Designing a nanobody against S-adenosylmethionine tRNA ribosyltransferase

The target is S-adenosylmethionine tRNA ribosyltransferase from Actinomycetes, possibly just one domain of it.

Target sequence: MDRMEEMDRQLGLRLEKAIMSLLERRADTASICPSDAARAVYEGDDDGWRALMEPARRAAWRLVNDGEVEVTQGGRPVVETETRGPVRIRRARR

Starting nanobody, numbered sequentially along the chain: EVQLVESGGGLVRAGGSLRLSCAASLRTLSSITSIVGWFRQDPGKEREFVAAISLAVGLTSYPDSVKGRFTISKDNARNAVYLQMNNLKPEDTAVYYCAVDLNYFRRGNEFDYWGQGTQVTVSS

All structures and binding effects here are model predictions, so experiments might show something different.

Q: What happens with glycine in place of Arg107, in the nanobody's CDR3?

A: Predicted affinity increases, and this mutant becomes the current lead. Neither side chain keeps a steady hold on the target, so direct contacts do not explain the gain. Elsewhere, the binder's Ser61 gains a hydrogen bond to the backbone of target Arg3, while its Ile35 leaves target Met7.

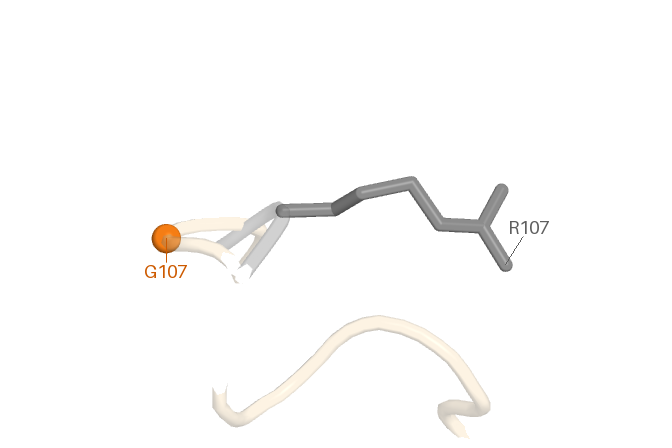
Glycine in place of Arg107, with the old binder laid onto the new pose and no target residue close enough to draw; close-ups show old side chains in gray, new ones in orange and target residues in blue. Throughout, dashed lines are the polar contacts of just the one model drawn; the text goes by what most predictions agree on, which may be fewer bonds.

Q: What about arginine in place of Val57 in CDR2, together with methionine in place of Phe105 in CDR3?

A: Predicted affinity decreases sharply, and the pair is dropped. Val57 lies against the target's Leu11 and Val41, and Phe105 against Leu11, Ala51 and Leu52. The mutant cannot be placed reliably, so its contacts are unknown. A charge may suit this greasy patch poorly, but neither substitution can be blamed alone.

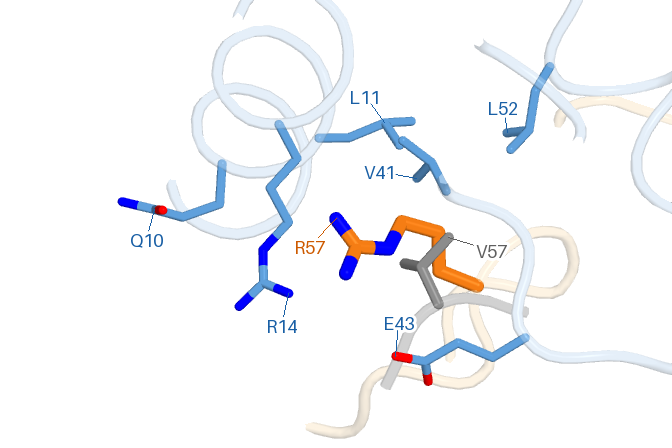
Arginine in place of Val57, with target Gln10, Leu11, Arg14, Val41, Glu43 and Leu52.

Q: How does glycine in place of Ile32, in CDR1, fare?

A: It increases predicted affinity and is carried forward. Isoleucine only grazes target Asp46, while glycine sits lightly beside Tyr42, Gly48 and Ala51. Such faint contacts explain little, though removing a side chain that branches close to the backbone may help the loop settle.

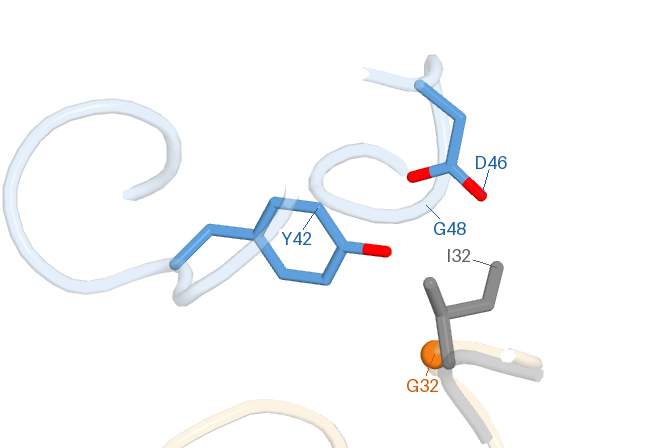
Glycine in place of Ile32, with target Tyr42, Asp46 and Gly48.

Q: What does arginine in place of Tyr104, in CDR3, do?

A: Predicted affinity is about the same, so tyrosine stays. Tyrosine rests against target Met4 and hydrogen-bonds to Asp8. Arginine keeps the Met4 contact, bonds to its backbone and forms a salt bridge with Asp8. The cost of pulling charged groups out of water may cancel the benefit of pairing them.

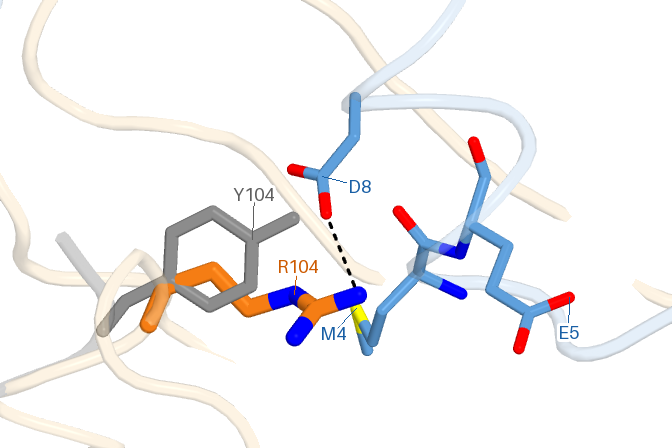
Arginine in place of Tyr104, with target Met4, Glu5 and Asp8.

Q: And leucine in place of Ser54, in CDR2?

A: Predicted affinity increases, giving a new lead. Serine touches target Met7, whereas leucine reaches both Met7 and Leu11. These hydrophobic residues lie one turn apart on a helix, and a larger nonpolar side chain probably covers them better. The binder's Tyr104 also settles against target Asp8, although Ser61 loses its bond to the target's Arg3 backbone.

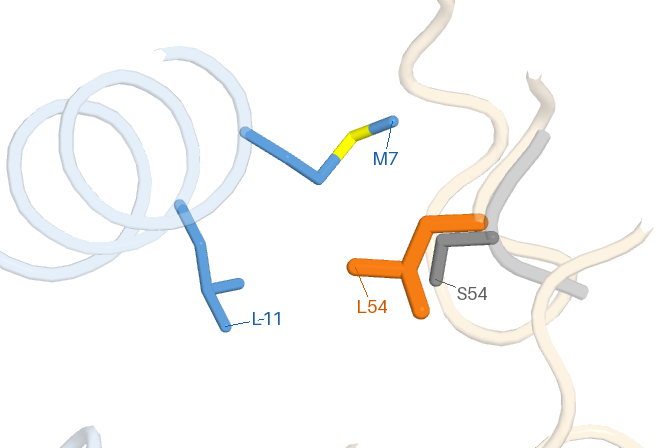
Leucine in place of Ser54, with target Met7 and Leu11.

Q: What follows from asparagine in place of Gly58, in CDR2?

A: This mutant shows a decrease in predicted affinity and is set aside. Both residues merely brush target Glu43. Elsewhere, the binder's Phe105 gains contact with target Leu11, and Tyr104 no longer presses against Asp8. The contacts give no clear cause, but the loop may rely on glycine's backbone freedom.

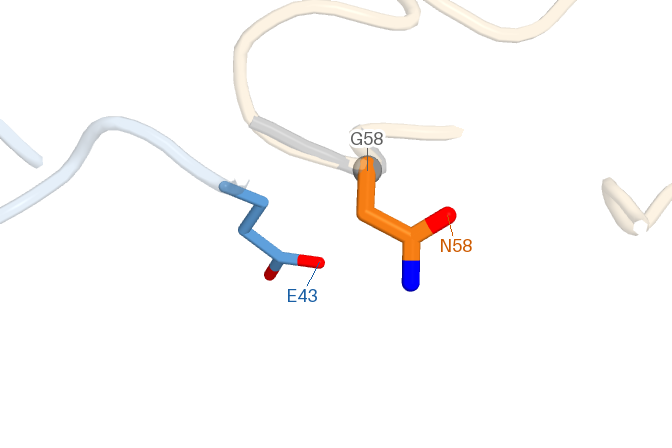
Asparagine in place of Gly58, with target Glu43.

Q: What is the effect of tryptophan in place of Ile35, in CDR1?

A: Predicted affinity hardly moves, and the current lead stands. Isoleucine contacts target Met4, and tryptophan spans both Met4 and Met7. There appears to be room for the large ring, but wider contact alone brings no advantage.

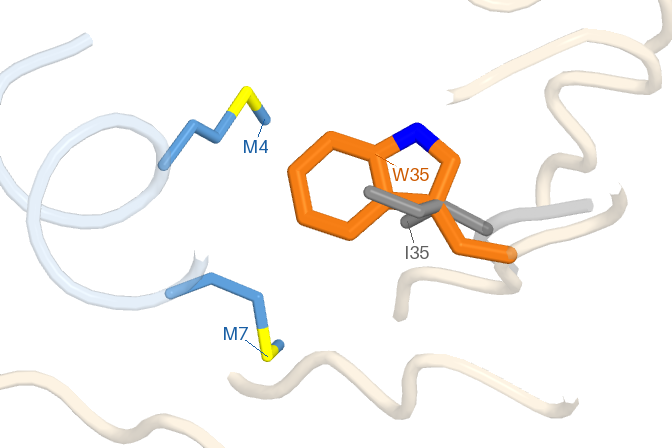
Tryptophan in place of Ile35, with target Met4 and Met7.

Q: How about valine in place of Ile35, combined with isoleucine in place of Leu59 in CDR2?

A: Together they increase predicted affinity, and both are kept. Position 35 shifts from target Met4 to Met7. Position 59 keeps the target's Gln10 and Leu11 but trades Arg14 for Met7. The binder's Phe39, Tyr104 and Phe111 lose some packing. A closer fit around target Met7 may outweigh those losses, though the credit cannot be divided between the substitutions.

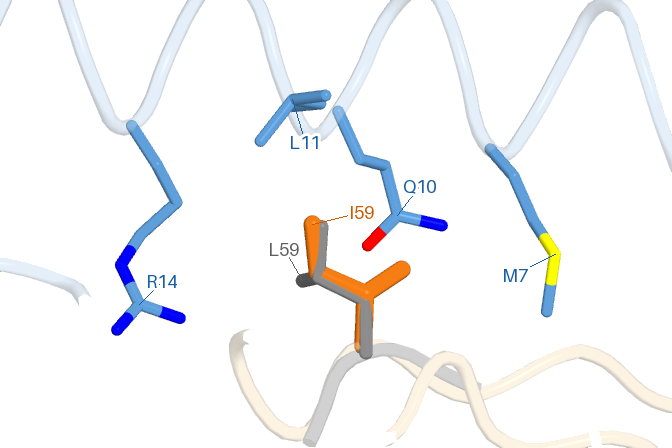
Isoleucine in place of Leu59, with target Met7, Gln10, Leu11 and Arg14.

Q: What happens with serine in place of Thr33, in CDR1?

A: Predicted affinity decreases, so threonine remains. Threonine lightly touches the target's Gly48 and Ala51, while serine makes no lasting contact. The binder's Ala56 gains target Leu52, and Phe111 moves from target Arg3 to Met4. Threonine's methyl group may help by lying against the small helical residues or by steadying its own loop.

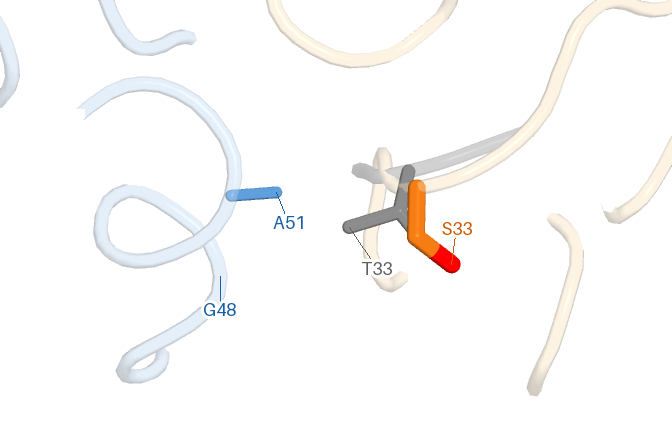
Serine in place of Thr33, with target Gly48 and Ala51.

Q: What does lysine in place of Gly32 do?

A: It leaves predicted affinity essentially unchanged and is not adopted. Glycine's backbone hydrogen-bonds to target Tyr42 in the current lead, whereas lysine leans against that residue. The exchange seems to be an even one.

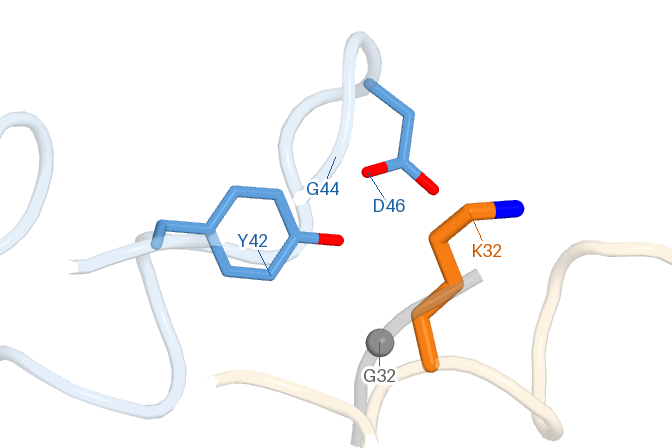
Lysine in place of Gly32, with target Tyr42, Gly44 and Asp46.

Q: And glutamate in place of Ser61, in CDR2?

A: There is no real change in predicted affinity, so serine stays. Serine skims the target's Arg3 and Met7. Glutamate lies against Glu6 and Met7 and hydrogen-bonds to Gln10, but this brings its negative charge near that of Glu6. Repulsion may offset the added contacts.

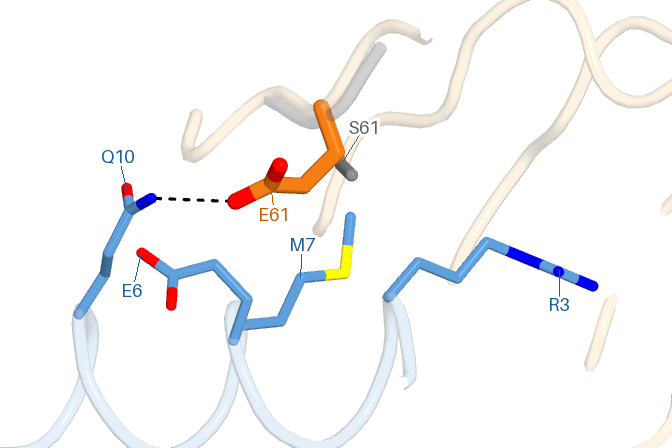
Glutamate in place of Ser61, with target Arg3, Glu6, Met7 and Gln10.

Q: How does histidine in place of Leu55, in CDR2, fare?

A: Predicted affinity decreases steeply, and the mutant is discarded. Either residue makes only glancing contact with target Glu43. However, the binder's framework residue Lys74 loses both its packing against Glu43 and its hydrogen bond to that backbone. Leucine may therefore work indirectly, supporting the binder's shape beside this target loop.

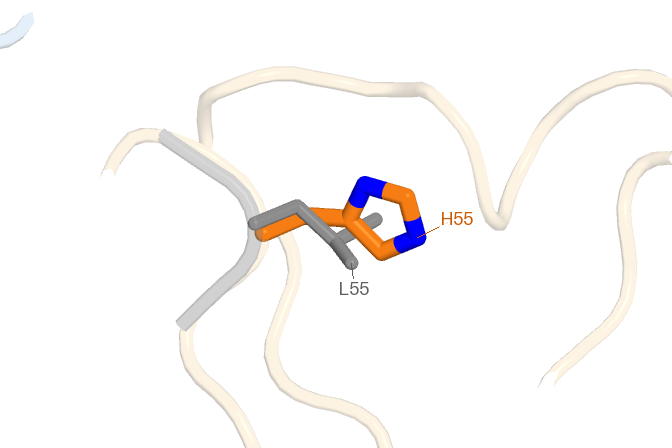
Histidine in place of Leu55, with no target residue close enough to draw.

Q: What about tyrosine in place of Gly32?

A: Predicted affinity holds about level, and glycine is retained. The ring lies along the target's Tyr42, Gly44 and Asp46, replacing glycine's backbone bond to Tyr42. With lysine also tolerated, the earlier gain over isoleucine probably reflects something other than small size, perhaps the loss of branching near the backbone.

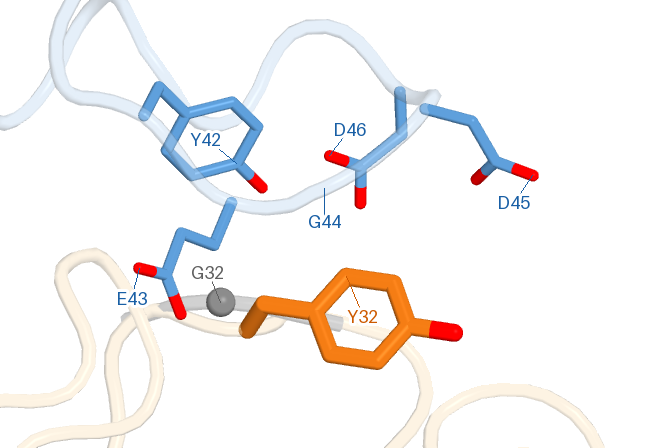
Tyrosine in place of Gly32, with target Tyr42, Glu43, Gly44, Asp45 and Asp46.

Q: What comes of proline in place of Leu55?

A: The result is a large decrease in predicted affinity, so leucine stays. Proline, like leucine, scarcely meets target Glu43, and the binder's Lys74 again loses its packing and backbone bond there. New contacts along the target's first helix do not compensate. Since histidine and proline share this loss despite their different chemistry, leucine's own shape probably matters.

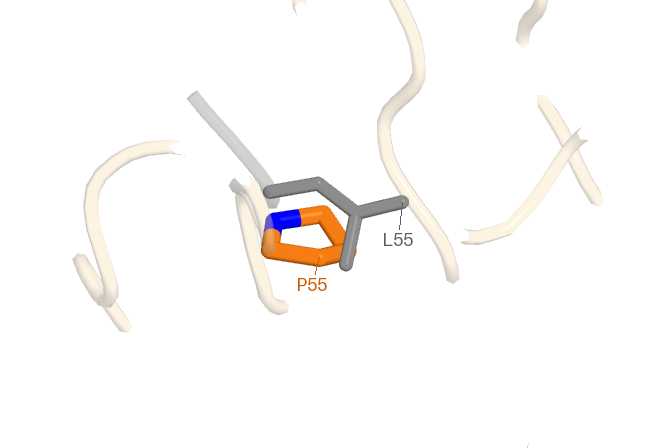
Proline in place of Leu55, with no target residue close enough to draw.

Q: What does phenylalanine in place of Tyr104 do?

A: Predicted affinity increases, and the mutant takes the lead. Tyrosine contacts the target's Met4 and Met7 and hydrogen-bonds to Asp8. Phenylalanine gives up that bonding and rests against all three, while the binder's Ser31 gains a hydrogen bond to target Tyr42. Given arginine's neutral result earlier, this site seems to value nonpolar packing over polar pairing with Asp8.

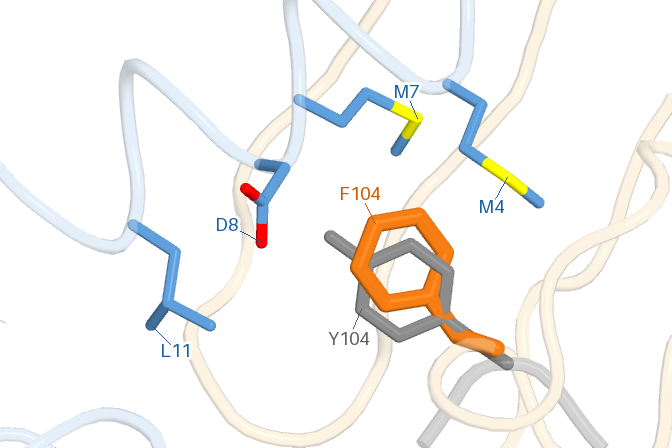
Phenylalanine in place of Tyr104, with target Met4, Met7, Asp8 and Leu11.

Q: What happens with tryptophan in place of Val57 and tyrosine in place of Thr60, both in CDR2?

A: Predicted affinity decreases greatly, and neither is kept. Tryptophan retains valine's contact with target Val41 and its backbone bond to Arg14, but exchanges Leu11 for Tyr42 and Leu52. Tyrosine's backbone bonds to target Gln10, which threonine only grazes. Meanwhile, the binder's Ser31 loses its bond to target Tyr42, and Lys74 its packing and backbone bond with Glu43. The added bulk may displace the binder from that loop, though either substitution could be responsible.

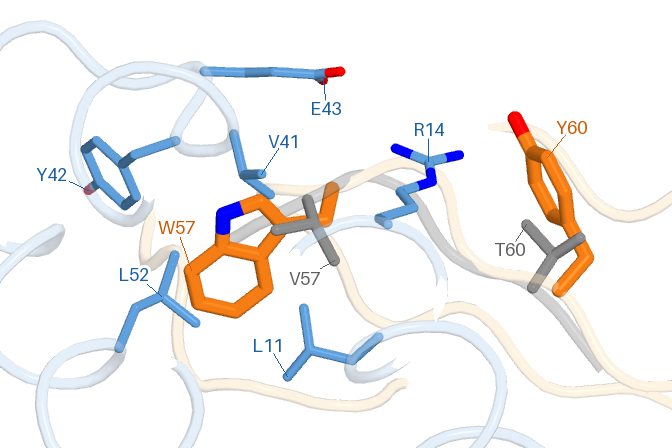
Tryptophan in place of Val57 and tyrosine in place of Thr60, with target Leu11, Arg14, Val41, Tyr42, Glu43 and Leu52.

Q: Which design is best overall?

A: It is the mutant carrying Gly32, Val35, Leu54, Ile59, Phe104 and Gly107. Its predicted affinity is far higher than the starting nanobody's, and its interface is modelled with confidence.

Final sequence: EVQLVESGGGLVRAGGSLRLSCAASLRTLSSGTSVVGWFRQDPGKEREFVAAILLAVGITSYPDSVKGRFTISKDNARNAVYLQMNNLKPEDTAVYYCAVDLNFFRGGNEFDYWGQGTQVTVSS

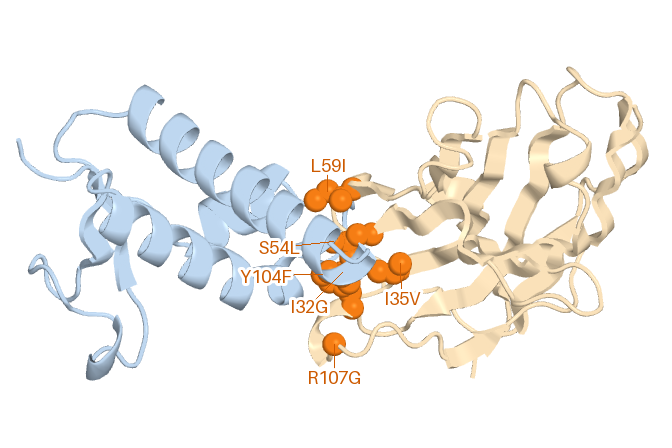
The whole final complex, with the target in pale blue, the binder in pale orange and side chains that differ from the start as orange spheres.

Q: What does this target want from a binder?

A: The predictions favor nonpolar cover for the target's helical Met4, Met7, Leu11 and Leu52. On the binder, that means leucine at 54, compact branched residues such as Val57 and Ile59, and phenylalanine at 104 and 105. The evidence at 57, 59 and 105 comes from contacts and paired substitutions, so it is less direct.

They also favor a polar hold on the target's Tyr42 and Glu43 loop. The binder's Ser31 hydrogen-bonds to Tyr42, its Ala56 and Asn76 bond to the Glu43 backbone, and its Lys74 adds both a backbone bond and a salt bridge to Glu43. Binder Leu55, Gly58 and Thr33 are worth preserving despite their faint contacts, and glycine is preferred to isoleucine at 32 and to arginine at 107.

The changes to avoid are histidine or proline at 55, and the tested pairs that put a charged or bulky residue at 57. Extra bulk at 32 or 35, or added charge at 32, 61 or 104, is tolerated but brings no predicted gain.